# Mutating a helical minibinder against a K Homology domain-containing protein

The site on this target, a K Homology domain-containing protein from Mesangiospermae, posed a problem of mixed chemistry. Aromatic, methionine and leucine side chains lay among lysines, arginines and a glutamate, so a binder had to cover a greasy surface while accommodating the charges around it. All structures and binding outcomes here were predicted from modelled complexes, and none was measured.

Target sequence: MASATGGSSSEMAVDHPTGPGAVEKPQFDALMPSEMSGGRPQFRKVTVPQHRFAPLKRCWMEIYTPVYEHMKIDIRMNLKARRVELKTRQDTPDVSNLQKCADFVHAFMLGFDIADAVALLRLDDLYVDSFEIKDVKTLRGEHLSRAIGRLSGKGGKTKYAIENSTRTRIVIADTKIHILGSFVNIKVARDSLCSLILGSPAGKVYSKLRAVSARLAERY

Starting binder, 67 residues: QSEEDREYTEFLREWYPFFRRQYDRLEEELASLDPGSEEGRERKERIERLLEMLQHMMEEIQEALAQ

Backbone model:
Amino acid sequence: MASATGGSSSEMAVDHPTGPGAVEKPQFDALMPSEMSGGRPQFRKVTVPQHRFAPLKRCWMEIYTPVYEHMKIDIRMNLKARRVELKTRQDTPDVSNLQKCADFVHAFMLGFDIADAVALLRLDDLYVDSFEIKDVKTLRGEHLSRAIGRLSGKGGKTKYAIENSTRTRIVIADTKIHILGSFVNIKVARDSLCSLILGSPAGKVYSKLRAVSARLAERY
Amino acid sequence: QSEEDREYTEFLREWYPFFRRQYDRLEEELASLDPGSEEGRERKERIERLLEMLQHMMEEIQEALAQ
């Protein structure tokens, strides 16, 4: 313990000052790390891909409002650097809001709807996992196109079924796949998507999903 | 280099009138609010913060275009 003068009036674990002749630290009441950084802003930066600038323009107010008004995080566009910049405020109640807002903005850049991505602002156990189809199986040309089609299914039904069974949201951006959800749910959704890429029929994937989802529900 | 940058610059020129229209719409709403009600006062404060943000956005666009 470097002492925390503003640390609290509550009891602390204490290094006993030694008797005469001992070296004494200049300040006994050390600030908590959050208190020491409380007057200095922290920053995050999120790069805007070229193809996301038009949606960003149209959705800016819907992104700005929850970040600025609810999370108490400053947010601006840096148009020269082509990124969104986030900064803590003096009234930010929890520094973790900064990373939550960065994750929210990043999810938007990956292609998630704002309605889905806002969950990242409210929940601690959500994140985004990403992988490429080529990391599962080497596919080219028509085989790659057919694999991408299998992940969505007719009318998006396969993607929707996986999303609902696993409580995730899935974005298929060309050959990249992004999954938003809890760690356990993402793992289940990823396994289902990988099985489809490897050629498993959708019916088998759905049957396995029902069994796994039942076991996850038992844990609660 | 130059084609991507030209496309980005042309795109930014469309941003200014887009955000200016948002600004003007919010100014009209601000003028129509009832300042005596609690809901009106809360909405007014939110609109004023949005107008400030939009002003900074329009300034940032102009600076980015002024290379």

The binder initially engaged through two helices. On helix 1, Tyr8, Phe11, Trp15, Phe18 and Phe19 formed an aromatic face against the region around target Phe53, Lys57 and Trp60. On helix 2, Leu50, Met53, Met57 and Ile61 covered a stretch that included target Met61, Met77 and Leu79.

Each variant was built from, and compared with, the best design so far, called the incumbent. Mutations always refer to the binder.

## Met57Leu and Ala64Tyr

The variant carrying Met57Leu and Ala64Tyr ranked better than the start and became the incumbent. On helix 2, Leu57 kept methionine's contact with target Met77 but lost target Trp60. The new tyrosine lay against target Leu79 and Lys80, which alanine had scarcely reached. This coverage may have outweighed the contacts that binder Leu12, Trp15 and Glu60 lost with target Leu79, although neither mutation was tested alone.

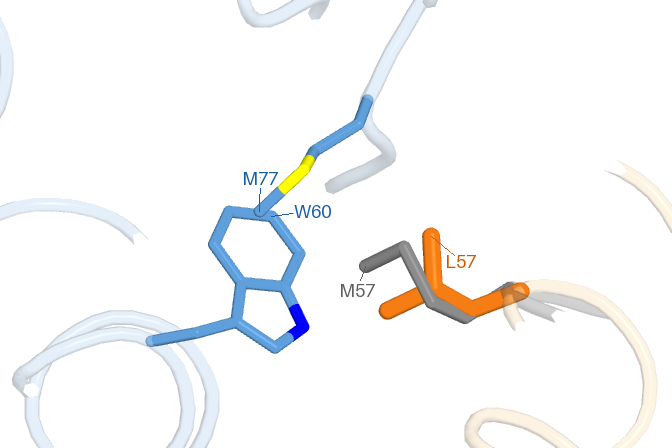
Met57Leu is shown with the old side chain in gray, the new one in orange, and target Trp60 and Met77 in blue. The close-ups each come from a single predicted structure, whose polar contacts are dashed; a bond that most other predictions lack is treated as absent in the text.

## Phe19Leu and Leu50Lys

Together, Phe19Leu and Leu50Lys were predicted to boost binding, and both were carried forward. On helix 1, Leu19 gave up phenylalanine's packing against target Lys57 and Trp60, only grazing the latter. On helix 2, Lys50 retained target Met61, exchanged target Tyr64 for Thr65, and took over the salt bridge to target Glu69 from binder Arg49.

Lysine plausibly suited this boundary because its hydrocarbon stem can pack while its tip pairs with an acid. However, binder Glu7 also gained a hydrogen bond to target Gln50, and binder Glu14 a salt bridge to target Lys57, so the benefit could have been distributed.

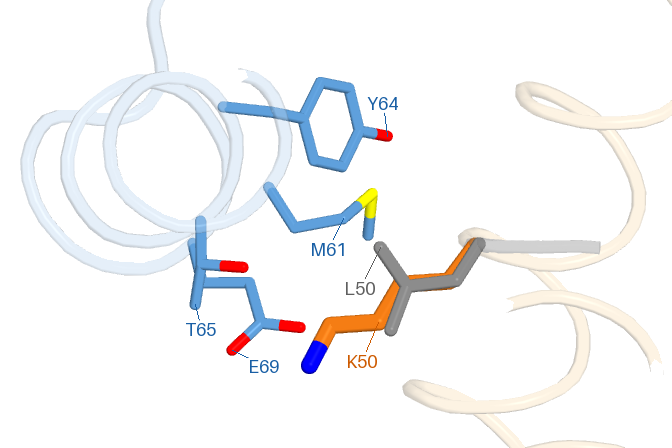
Leu50Lys is shown with target Met61, Tyr64, Thr65 and Glu69.

## Trp15Phe and Phe18Val

Trp15Phe with Phe18Val left the ranking about the same, and the incumbent stayed. The smaller helix 1 side chains both still met target Lys57, and Phe15 kept target Trp60. Their contacts with target Met77 and Arg58 disappeared, as did the salt bridge from binder Glu60 to target Arg76, suggesting that these were dispensable here.

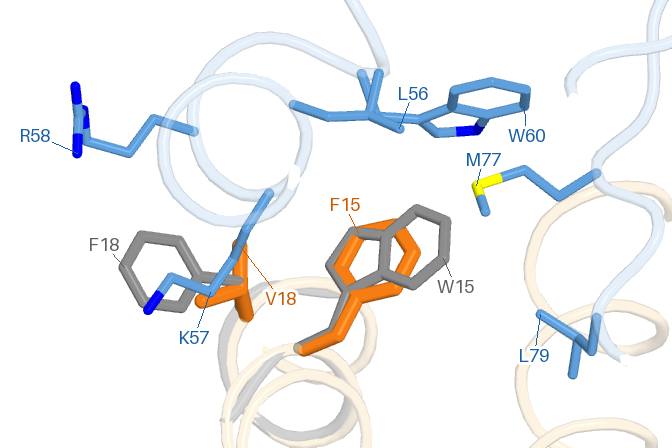
Trp15Phe and Phe18Val are shown with target Lys57, Arg58, Trp60 and Met77.

## Tyr8Phe and Lys50Ile

The predicted effect of Tyr8Phe and Lys50Ile was negative, and the pair was dropped. Phe8 still rested against target Phe53 and Arg82 but, lacking a hydroxyl, lost the hydrogen bond to the backbone of target Leu79. Ile50 kept target Met61 while losing Thr65 and the Glu69 salt bridge. Each mutation removed a polar interaction, and either could have accounted for the decline.

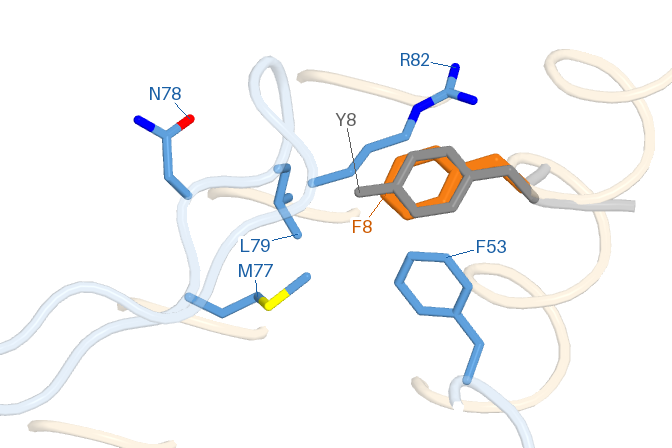
Tyr8Phe is shown beside target Phe53, Leu79 and Arg82.

## Trp15Phe and Tyr16His

Combining Trp15Phe with Tyr16His had an essentially neutral predicted effect and was not adopted. Phe15 again held target Lys57 and Trp60 without Met77, while neither residue at binder position 16 made a lasting target contact. A single aromatic ring appeared sufficient at position 15.

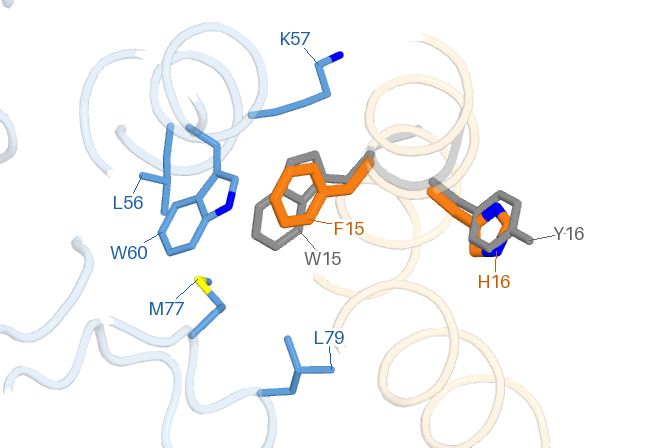
Trp15Phe and Tyr16His are drawn with target Lys57, Trp60 and Met77.

## Phe11Pro and Gln22Glu

With Phe11Pro and Gln22Glu, the modelled interface deteriorated sharply, and the incumbent was retained. Pro11 kept target Phe53 but lost Lys57, whereas Glu22 met target Met61 as glutamine had. Binder Glu4 and Glu7 also lost interactions with target Gln50. Proline cannot donate a helical backbone hydrogen bond, so distortion of helix 1 was a likely cause, though the added charge could have contributed.

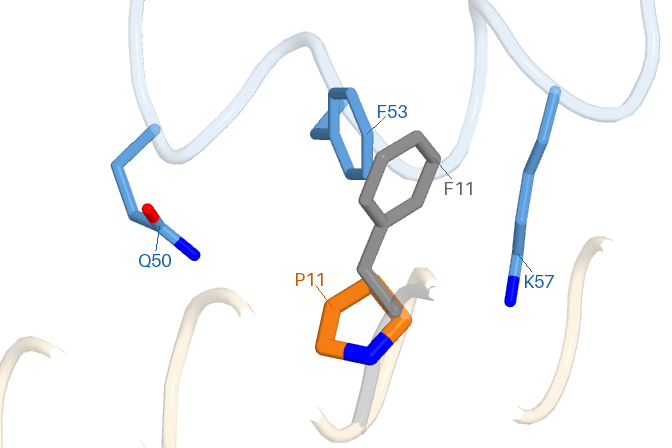
Phe11Pro is shown with target Gln50, Phe53 and Lys57.

## Phe11Val and Phe18Gln

The Phe11Val and Phe18Gln variant ranked about level with the incumbent and did not replace it. Val11 preserved packing against target Phe53 and Lys57. Gln18 lost target Arg58 but stayed against Lys57 and hydrogen-bonded to its backbone. Neither binder position seemed to require an aromatic ring.

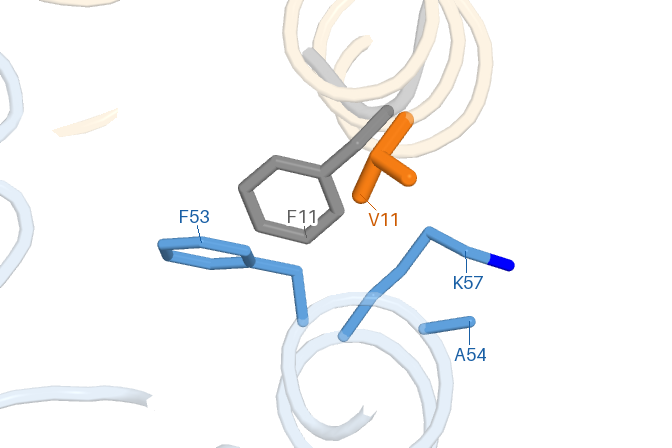
Phe11Val is shown beside target Phe53, Ala54 and Lys57.

## Leu54Phe and Ile61Thr

A binder with Leu54Phe and Ile61Thr was predicted to bind far more weakly and was discarded. On helix 2, Phe54 remained against target Met61, but the smaller, polar Thr61 hardly reached target Leu79, which isoleucine had covered. Binder Trp15, Phe18 and Gln22 lost packing against target Trp60, Lys57 and Met61, respectively. Extra bulk at position 54, reduced hydrophobicity at 61, or both may have altered how the helices sat together.

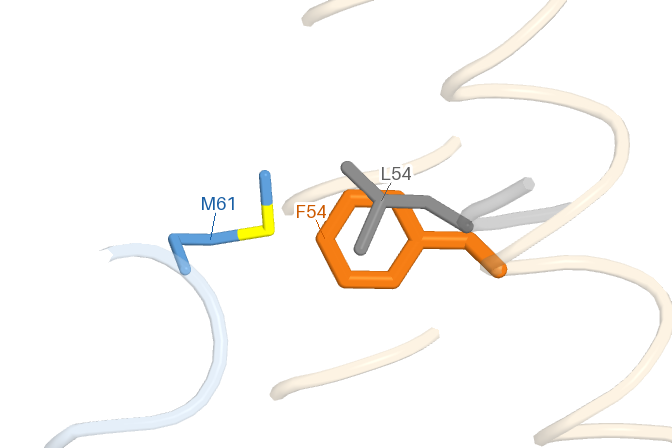
Leu54Phe is drawn with target Met61.

## Arg46Pro and Arg49Lys

Arg46Pro and Arg49Lys made little difference to predicted binding and were not kept. Pro46 largely withdrew from target Glu69, and Lys49 lay against target Tyr68 without arginine's hydrogen bond. Tolerance of these losses, and of proline, suggested that this early part of helix 2 was peripheral.

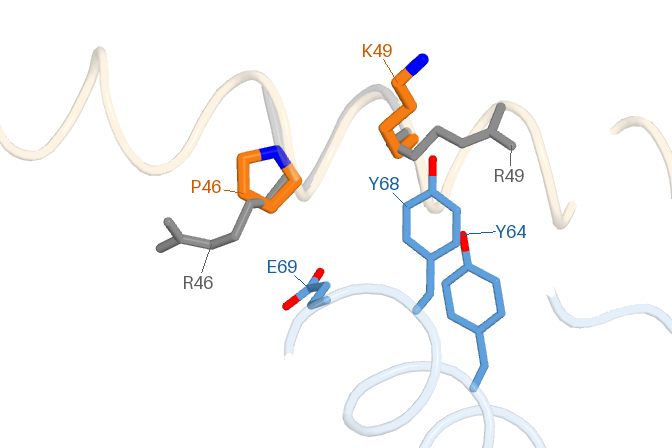
Arg46Pro and Arg49Lys are shown with target Tyr64, Tyr68 and Glu69.

## Phe11Ile and Leu57Ile

Introducing Phe11Ile and Leu57Ile was predicted to diminish binding, so neither was retained. Ile11 kept target Phe53 but lost Lys57, while Ile57 touched target Trp60 as leucine did in the incumbent. Binder Glu7, Phe18 and Gln22 also lost contacts. Isoleucine branches close to the backbone and may have shifted the packing, but the similarly branched valine had been tolerated at position 11, so branching there was not a sufficient explanation.

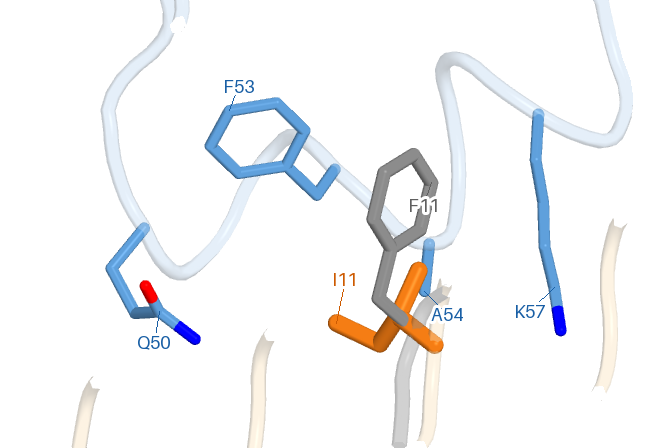
Phe11Ile is shown with target Gln50, Phe53, Ala54 and Lys57.

## Glu4Asp and Trp15Phe

The ranking held roughly steady with Glu4Asp and Trp15Phe, leaving the incumbent in place. Near the start of helix 1, Asp4 stayed against target Gln50, although hydrogen bonds to that residue from the binder's position 4 backbone and Glu7 were lost. Phe15 this time retained target Lys57, Trp60 and Met77. The bonds to target Gln50 therefore appeared nonessential.

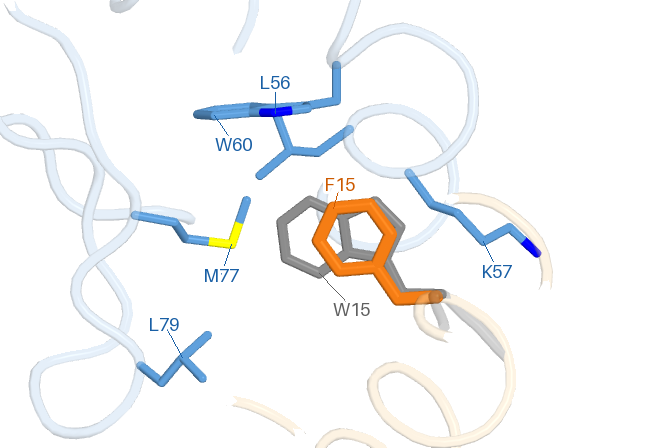
Trp15Phe is drawn beside target Lys57, Trp60 and Met77.

## Glu7Arg and Glu60Gln

Glu7Arg plus Glu60Gln ranked about the same and was not carried forward. On helix 1, Arg7 replaced a hydrogen bond to target Gln50 with packing. On helix 2, neutral Gln60 lost the salt bridge to target Arg76 and only brushed that region. Such polar pairs compete with water, which may explain their small apparent value.

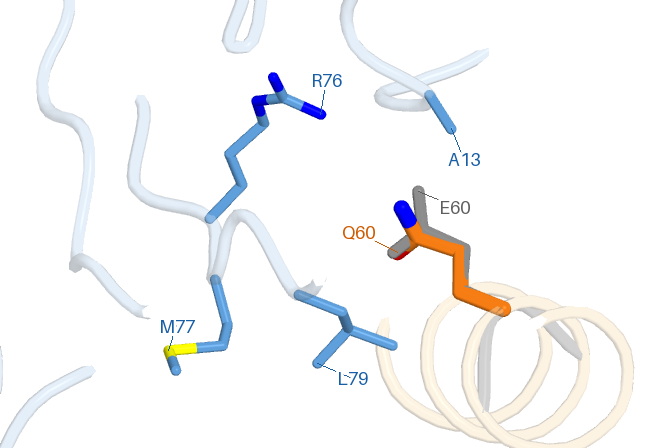
Glu60Gln is shown near target Arg76, Met77 and Leu79, with the old binder laid onto the new pose.

## Asp5Asn and Leu54Tyr

The variant with Asp5Asn and Leu54Tyr ranked worse and was set aside. On helix 1, Asn5 reduced the salt bridge with target Arg82 to a hydrogen bond. Tyr54 still contacted target Met61, but binder Gln22 and Met53 no longer did. Crowding by a ring at position 54 would fit the earlier phenylalanine result, although the lost charge was also a credible cause.

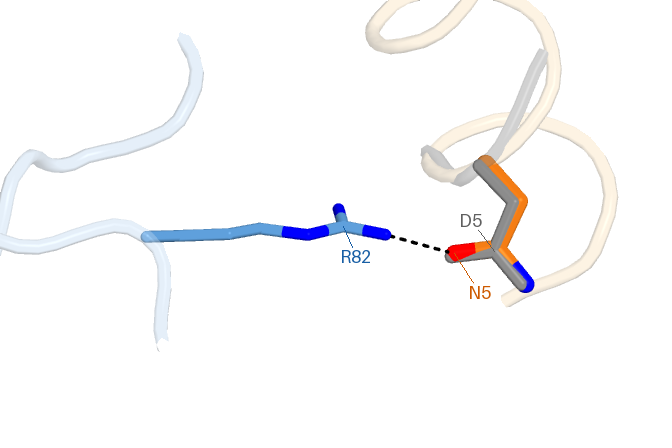
Asp5Asn is shown with target Arg82.

## Leu54Lys and Leu57Lys

For Leu54Lys and Leu57Lys, the predicted effect was strongly negative, and both were rejected. The leucines had covered target Met61 and Trp60, whereas the variant could not be placed reliably, leaving its contacts unknown. Burying charges against this nonpolar patch, on an already basic face of the target, was probably unfavorable.

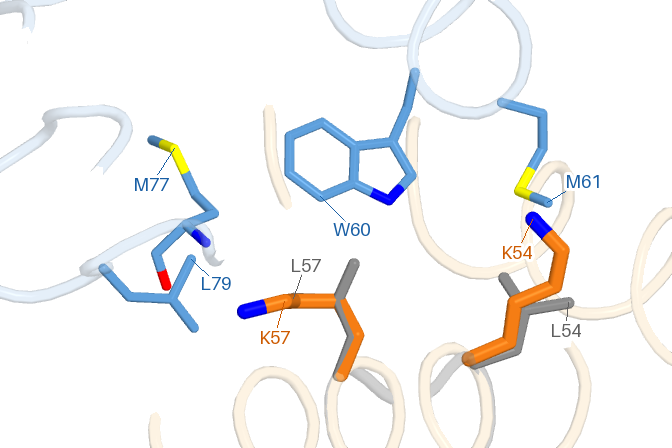
Leu54Lys and Leu57Lys are shown near target Trp60, Met61, Met77 and Leu79, with the variant laid onto the earlier design's pose.

## Glu4Arg and Leu19Pro

Glu4Arg together with Leu19Pro ranked far worse, and the incumbent stood. Arg4 lost the backbone hydrogen bond and most contact with target Gln50, and Pro19 lost leucine's marginal contact with target Trp60. Binder Glu14 and Phe18 also lost interactions with target Lys57, and binder Trp15 with target Trp60. These wider losses suggested that proline had disturbed helix 1, though the charge reversal was not excluded as a cause.

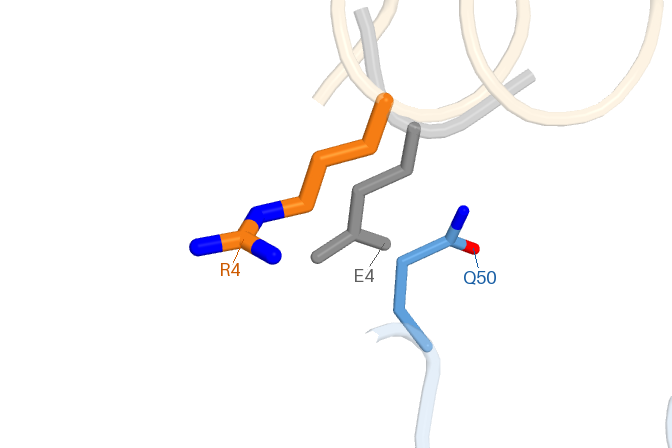
Glu4Arg is drawn with target Gln50.

## Tyr8Met and Arg49Glu

The modelled interface deteriorated with Tyr8Met and Arg49Glu, which were not adopted. Met8 packed among target Phe53, Leu79 and Arg82 but could not reproduce tyrosine's bond to the Leu79 backbone. Glu49 stayed against target Tyr68 without a hydrogen bond. Because Lys49 had lost that same bond without evident cost, the missing Tyr8 hydroxyl was the likelier cause, although the new negative charge may have mattered.

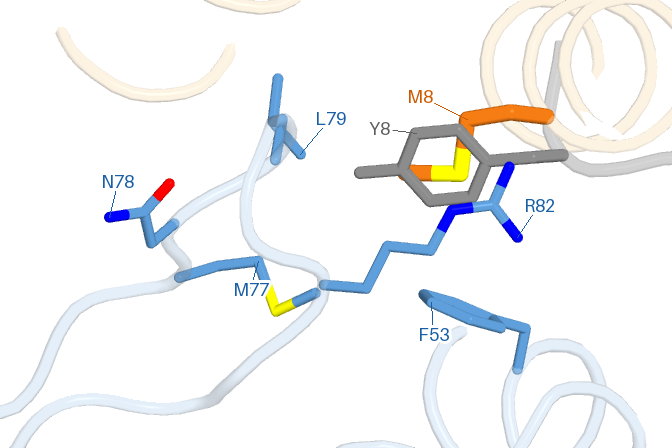
Tyr8Met is shown beside target Phe53, Leu79 and Arg82.

## Arg49Pro and Ile61Val

Predicted binding was about unchanged by Arg49Pro and Ile61Val, so the incumbent remained. Pro49 kept packing against target Tyr68 but lost the hydrogen bond, and Val61 preserved contact with target Leu79. Valine resembles threonine in size, so its tolerance suggested that nonpolar character mattered more than length at position 61, although the partner mutations differed.

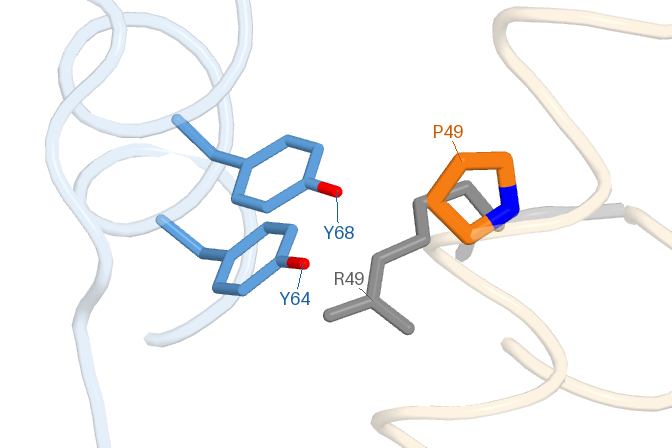
Arg49Pro is shown with target Tyr64 and Tyr68.

## The resulting design

The best design overall carried Phe19Leu, Leu50Lys, Met57Leu and Ala64Tyr. It ranked far better than the start, and its interface was predicted with confidence.

Final binder sequence: QSEEDREYTEFLREWYPFLRRQYDRLEEELASLDPGSEEGRERKERIERKLEMLQHLMEEIQEYLAQ

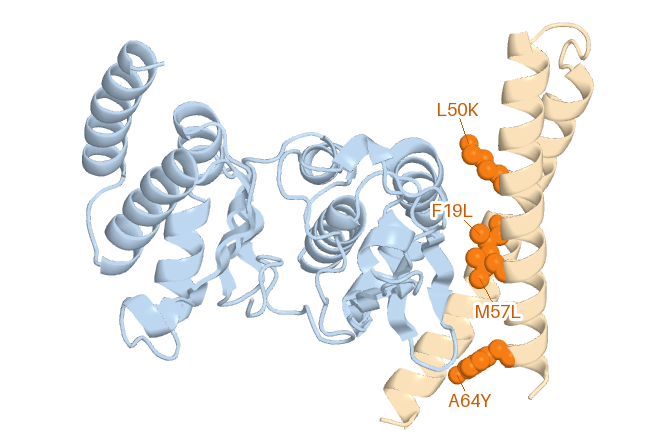
The final complex is shown with the target in pale blue, the binder in pale orange, and side chains that differ from the start as orange spheres.

## What the predictions favored

On binder helix 1, the predictions favored tyrosine at position 8, where it combined packing against target Phe53 and Arg82 with a hydrogen bond to the Leu79 backbone. Position 15 accepted tryptophan or phenylalanine against target Lys57 and Trp60. Position 11 accepted phenylalanine or valine, and position 18 tolerated smaller or polar residues. Aspartate at position 5, opposite target Arg82, appeared worth keeping.

On binder helix 2, they favored leucines at 54 and 57 over target Met61 and Trp60, and isoleucine or valine at 61 against target Leu79. This nonpolar strip was best flanked by binder Lys50, reaching target Glu69, and binder Tyr64, covering target Leu79 and Lys80. Binder positions 7, 46, 49 and 60 appeared more permissive.

Because mutations came in pairs, these individual preferences remained inferences. Within that limit, the predictions argued against proline within the contact stretch of helix 1, aromatic bulk at position 54, charged or polar residues in the nonpolar strip, and removal of the polar tips of binder Tyr8 and Lys50.